# Side-chain replacements in a minibinder against a DUF3768 domain-containing protein

The starting design was a 72-residue minibinder that laid two helices against its target, a DUF3768 domain-containing protein.

Target sequence: MTEDEKKARIAELNDELRTHRSQRNGKIIVTGALIEDIHDGARMARILDAIRDFSDFNEDNDPHGEHDYGRVTVDGEEFMFKFDYYALNEEHLSEHPEDPNATIRVMSVLYASDY

Starting design: MSELKRAEEEARKAMRIVRDLIKAGDNSRNTLLTAKILLELYLGDGEYDLSVEEDKEIIRVLKEAVEEHLNQ

This is the structural model for those sequences.
Amino acid sequence: MTEDEKKARIAELNDELRTHRSQRNGKIIVTGALIEDIHDGARMARILDAIRDFSDFNEDNDPHGEHDYGRVTVDGEEFMFKFDYYALNEEHLSEHPEDPNATIRVMSVLYASDY
Amino acid sequence: MSELKRAEEEARKAMRIVRDLIKAGDNSRNTLLTAKILLELYLGDGEYDLSVEEDKEIIRVLKEAVEEHLNQ
């Protein structure tokens, strides 16, 4: 698999977890200060829907084409998603983020100001 | 690996917040939507290990409230 093919596969796997909110070895977490505001379910739904619908990947925010980071604005506030890849033993980063059977894929959702 | 473990602890905290609201009688649409969201995020193909008895009770409370008030 070429490097360009690996990047495309990583983007596909990241997009799948982001848009379907479910994937083998995939996890979505809400973290940081946003946890304290999670009780507003309608707002959380709007945040997650905006992240699901995000498509503004470009050379400035996604230079490697992996679709591993983005920002959305909801109700005048800025949120973000980001991906991290862990080996199945959870002790270090995955060396094969393109392989969903060797990788725990984690999408984090948080206020952009926490980053 | 402490970051993933911290995230799991934060997820459990979020679920407790919602469980306590439901037990206090809050069946508002906002609270029930949060419960539905947390169930979808943490009980789908995600691999959170919620094996302790308290975690199972929290999930049962959230599921029952969503089924009784939101999905009907």
């Amino acid at each position: 698999m070429t490097e360009d093919e690996k990047k495309a596969r990583i983007a596909e796997l990241n997009d799948e977890l982001r848009t379907h909110r479910s994937q083998r070895n995939g996890k979505i977490i809400v973290t940081g200060a946003l946890i304290e505001d999670i009780h507003d379910g309608a707002r959380m739904a709007r945040i997650l829907d905006a992240i699901r619908d995000f498509s503004d990947f470009n050379e400035d925010n996604d230079p490697h084409g992996e679709h591993d980071y983005g920002r959305v604005t909801v109700d005048g506030e800025e949120f973000m998603f980001k991906f991290d890849y862990y080996a199945l033993n959870e002790e270090h980063l995955s060396e094969h983020p393109e392989d969903p059977n060797a990788t725990i894929r984690v999408m984090s959702v948080l206020y952009a100001s926490d980053y | 690996m402490s970051e993933l473990k911290r995230a799991e602890e934060e997820a459990r905290k979020a679920m407790r917040i919602v469980r306590d609201l439901i037990k206090a009688g809050d069946n508002s649409r906002n609270t029930l939507l949060t419960a539905k969201i947390l169930l979808e995020l943490y009980l789908g193909d995600g691999e959170y290990d919620l094996s302790v008895e308290e975690d199972k009770e929290i999930i049962r409370v959230l599921k029952e409230a969503v089924e009784e008030h939101l999905n009907q």

The binder's first helix ran from target Lys27 and Glu90, past strand residue Ile29, to Ile35, Glu36 and Ile38. Its second helix covered the target's Ile38–Asp40 loop and the helix beginning at Gly41.

All structures and effects here came from computational prediction, and none was measured. Each variant was compared with the parent sequence, meaning the best design up to that point.

## L43V

Binder Leu43 lay in a loop and had no lasting contact with the target. Predicted binding by the L43V variant far surpassed that of the parent sequence, and the replacement was kept. Val43 only grazed target Gln23, too little to explain the gain. New packing by the first helix against target Tyr86, Thr31 and Ile35 suggested an indirect effect.

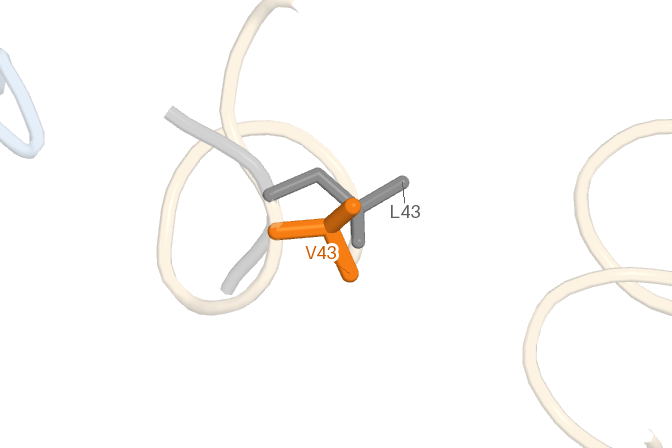
L43V, with the old side chain gray and the new one orange; target residues, blue in other close-ups, are too distant to appear. Each close-up shows one of several predicted models, with close polar atoms joined by dashes; only those that persist from model to model count as bonds in the text.

## L4E

Binder Leu4, early in the first helix, rested against target Lys27, Glu90 and Ile104. For L4E, the computed call was much worse. Glu4 formed a salt bridge with Lys27 and touched target Ile29, but left Ile104 and lay near the negatively charged Glu90. Repulsion and lost hydrophobic packing probably outweighed the new ion pair.

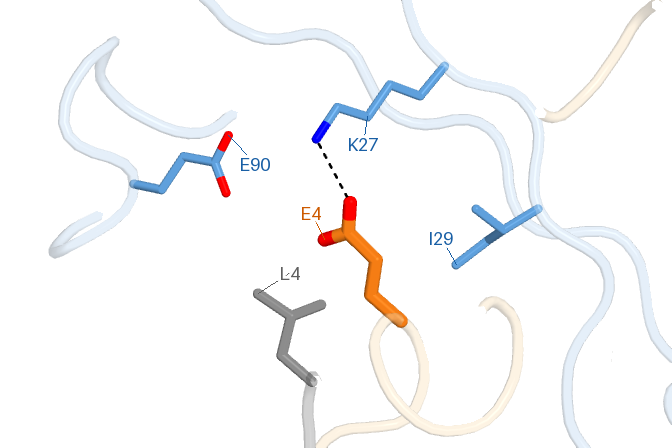
L4E near target Lys27, Ile29 and Glu90, with the old binder superimposed on the new pose.

## L33F

In the second helix, binder Leu33 lay over target Gly41. L33F left the design a far weaker binder in the prediction. Phe33 still met Gly41, while binder Ile17 lost target Ile38. Glycine exposes the backbone to close packing, and a rigid ring may have fitted that surface less well than leucine.

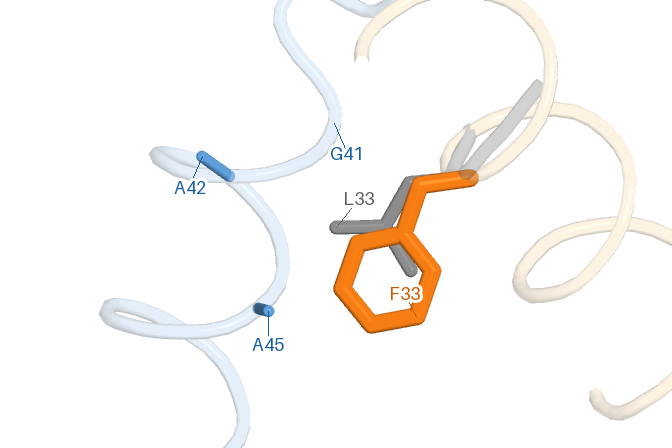
L33F beside target Gly41, Ala42 and Ala45.

## T34Y

Binder Thr34, also in the second helix, touched target Ile38 and hydrogen-bonded to the backbone of Ile38, His39 and Gly41. Modelled binding by the T34Y variant fell far behind that of the parent sequence. Tyr34 contacted Ile38 and His39 without those bonds, and the binder moved, separating its Leu4 from target Glu90 and Ile104. The ring was probably too large to sit so near the loop.

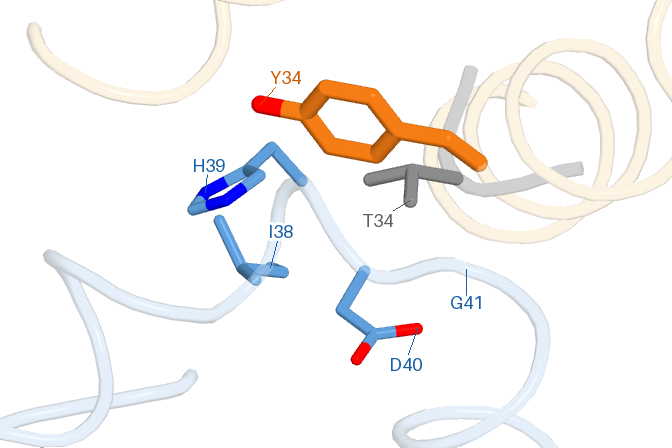
T34Y with target Ile38, His39, Asp40 and Gly41.

## T34M

T34M put a flexible, nonpolar chain in place of the same loop-bonded threonine. The predicted call was worse. Met34 reached target Ile38, Gly41 and Met44, but threonine's hydrogen bonds disappeared, as did the one from binder Asn30 to target Asp40. Flexibility may have made methionine's extra bulk less costly than tyrosine's.

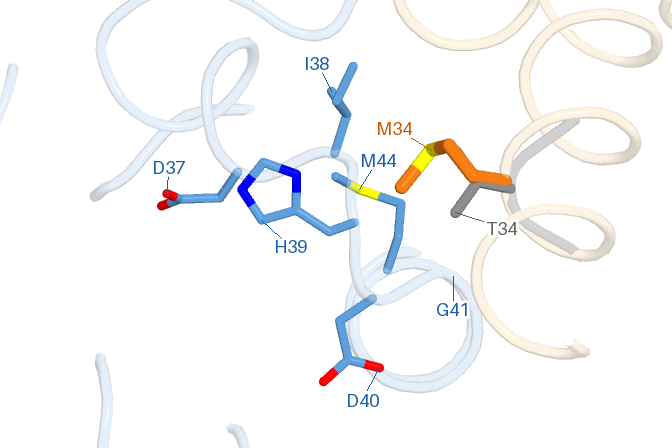
T34M among target residues including Ile38, Gly41 and Met44.

## L33Y

Tyrosine replaced binder Leu33, the residue covering target Gly41. L33Y made for a much weaker predicted binder. Tyr33 stayed on Gly41, but binder Ile37 lost target Met44. As with phenylalanine, an aromatic ring seemed to disturb packing elsewhere.

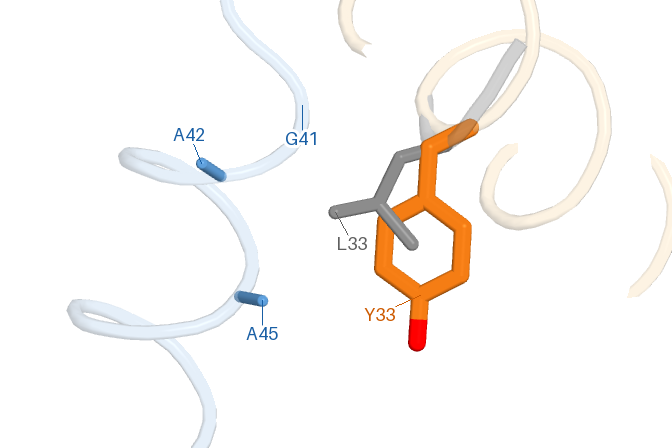
L33Y beside target Gly41, Ala42 and Ala45.

## T34L

T34L exchanged binder Thr34, with its bonds to the target backbone, for a larger, branched hydrophobic residue. The variant's computed binding trailed that of the parent sequence by a wide margin. Leu34 met target His39 and Gly41, and the binder settled differently, its Leu4 again leaving target Glu90 and Ile104. Crowding at the loop was the likely cause.

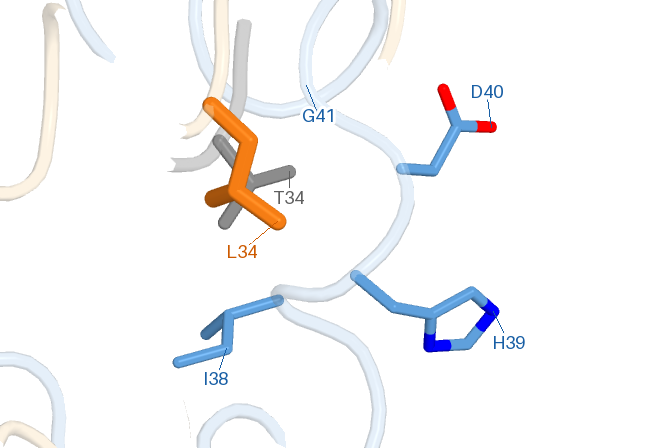
T34L with target Ile38, His39, Asp40 and Gly41.

## L38I

Binder Leu38, in the second helix, leaned against the target's Ile38. For L38I, the modelled verdict was much worse. The new isoleucine made no consistent target contact, and binder Ile17 also lost target Ile38. Isoleucine has leucine's volume but branches nearer the backbone, so shape probably made the difference.

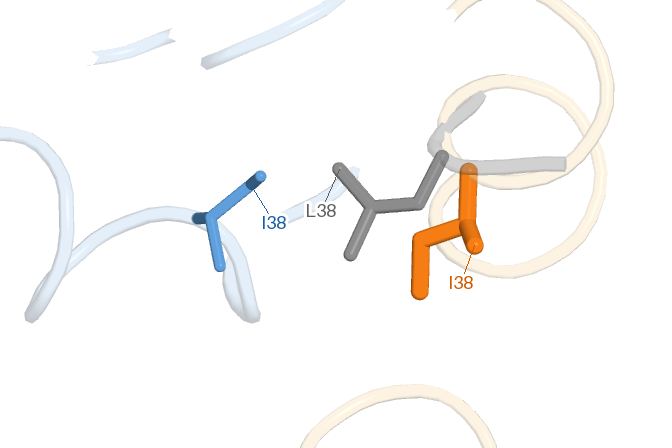
Binder replacement L38I next to the target's Ile38.

## L33N

L33N placed a polar amide where binder Leu33 had covered target Gly41. It left a design expected to bind far more weakly. Asn33 scarcely reached Gly41. Taken with the aromatic variants, this suggested a need for both leucine's shape and its nonpolar surface.

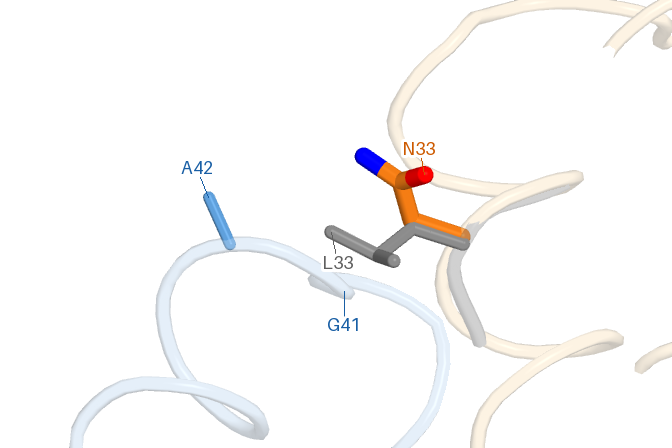
L33N beside target Gly41 and Ala42.

## I17F and I37L

Binder Ile17, in the first helix, touched target Ile35 and Ile38, while binder Ile37, in the second, touched target Met44 and Ala45. Predicted binding with I17F and I37L together trailed that of the parent sequence. Phe17 had no stable target contact, and Leu37 kept Met44 but traded Ala45 for Leu48. Lost hydrophobic cover was a plausible cause, though neither replacement was tested alone.

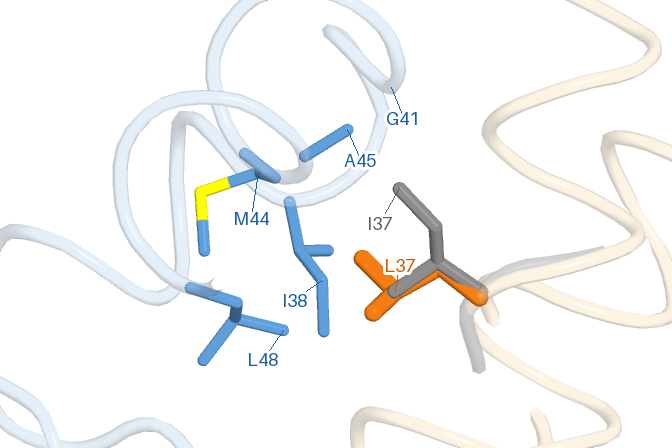
I37L with target Ile38, Gly41, Met44, Ala45 and Leu48.

## N30F

Binder Asn30, in the second helix, hydrogen-bonded to target Asp40 and the backbone of Gly41 and Ala42. The computed call on N30F was much worse. Phe30 retained only packing against Asp40, and the binder changed position. The first turn of a helix exposes polar backbone groups, which probably favored an amide partner over a phenyl ring.

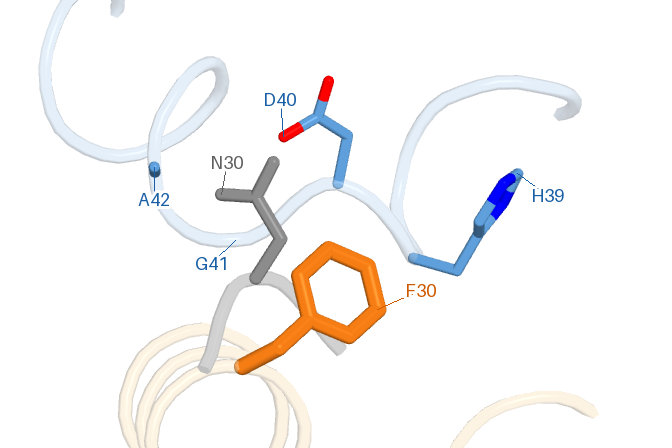
N30F with target His39, Asp40, Gly41 and Ala42.

## T34A and E47N

T34A shortened the binder threonine bonded to the target loop, while E47N changed a binder loop residue that had no regular target partner. Together they left a stronger predicted binder, and both joined L43V in the parent sequence. Ala34 rested on target His39, and Asn47 made a backbone hydrogen bond to target Lys27. Binder Ala14, Leu21 and Ile37 gained contacts with target Ile38, His39 and Gly41, respectively. A smaller residue may have let the helices settle closer, but the credit could not be assigned to either replacement.

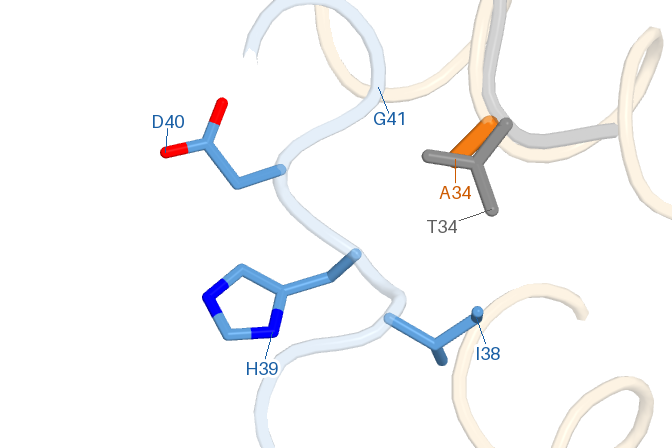
T34A with target Ile38, His39, Asp40 and Gly41.

## N47Y

N47Y put a ring at binder Asn47, whose backbone had bonded to target Lys27. Modelled binding by this variant resembled that of the parent sequence, so asparagine stayed. Tyr47 lay against Lys27 without the hydrogen bond, suggesting either an even trade or a position of little influence.

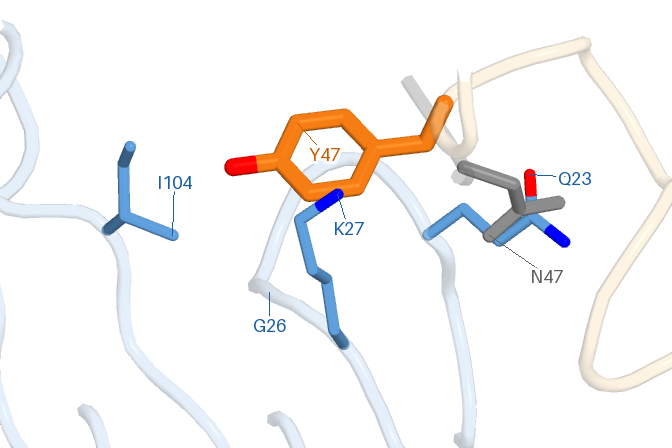
N47Y near target Gln23, Gly26, Lys27 and Ile104.

## A11L

Binder Ala11, in the first helix, only brushed target Ile29. For A11L, the predicted call was worse. Leu11 did pack against Ile29, but the helix lost contacts with target Tyr86 and Ile104 and its hydrogen bond to Thr31. The added bulk may have displaced the helix from its other partners.

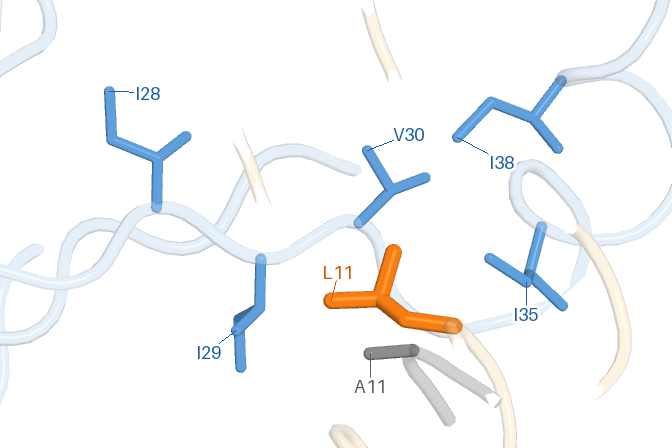
A11L with target Ile28, Ile29, Val30, Ile35 and Ile38.

## N47H

Histidine replaced binder Asn47, the loop residue bonded to target Lys27. N47H left a binder predicted to be about equally good, and it was not carried forward. His47 kept the backbone bond and added contact with target Gln23. Side-chain identity seemed to matter little among asparagine, tyrosine and histidine.

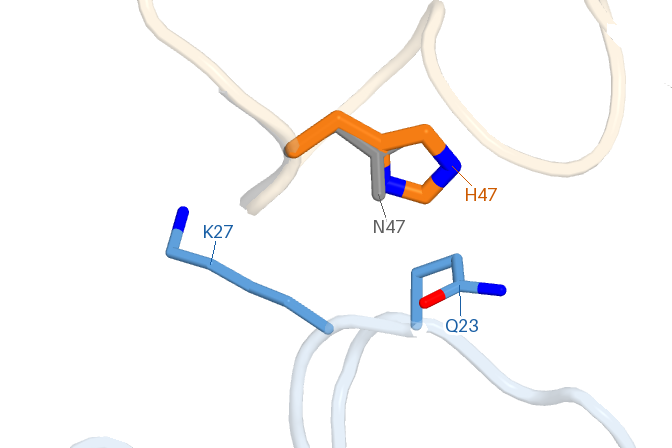
N47H beside target Gln23 and Lys27.

## L4I

In this parent sequence, binder Leu4 sat against target Tyr86, Glu90 and Ile104. Computed binding by the L4I variant surpassed that of the parent, and the replacement was kept. Ile4 held the same partners, while binder Ser2 gained target Glu90 and binder Ala7 regained target Ile29. Isoleucine preserved the hydrophobic character that glutamate had removed, and its branching may have seated the helix better.

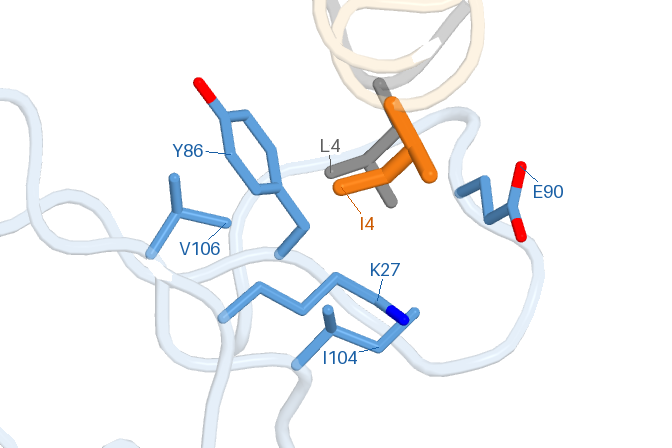
L4I with target Lys27, Tyr86, Glu90, Ile104 and Val106.

## The resulting design: L4I, T34A, L43V and E47N

The best design overall carried these four replacements. Its predicted binding far exceeded that of the start, and its interface was modelled with confidence.

Final design: MSEIKRAEEEARKAMRIVRDLIKAGDNSRNTLLAAKILLELYVGDGNYDLSVEEDKEIIRVLKEAVEEHLNQ

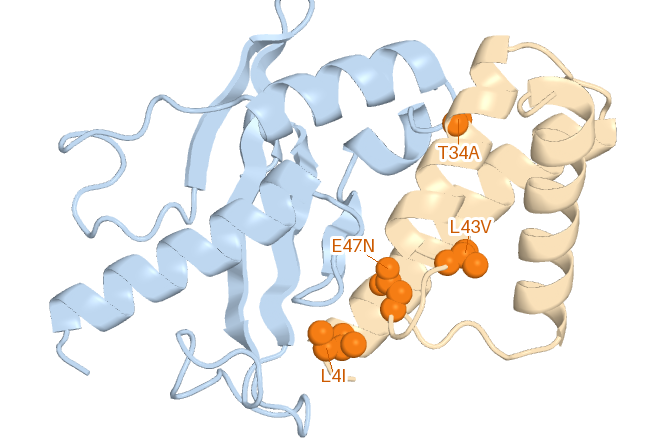
The whole final complex, with the target pale blue, the binder pale orange and side chains that differ from the start as orange spheres.

## What the target wanted from a binder

Around target Ile38–Ala45, the predictions favored a close-fitting second helix. On the binder, this meant a hydrogen-bonding asparagine at position 30, leucines at 33 and 38, and a small residue at 34. Isoleucines at 17 and 37 supplied hydrophobic cover, although they were only tested together.

Along the first helix, the predictions favored isoleucine at binder position 4, against target Tyr86 and Ile104, and alanine over leucine at 11. In the binder's loop, valine was strongly preferred to leucine at 43, for no clear structural reason, while 47 accepted several side chains.

The choices to avoid, by these predictions, were a negative charge near target Glu90, aromatic rings at binder positions 30 and 33, asparagine at 33, isoleucine at 38, and extra bulk at 11 or 34. A new local contact often came at the expense of others across the interface.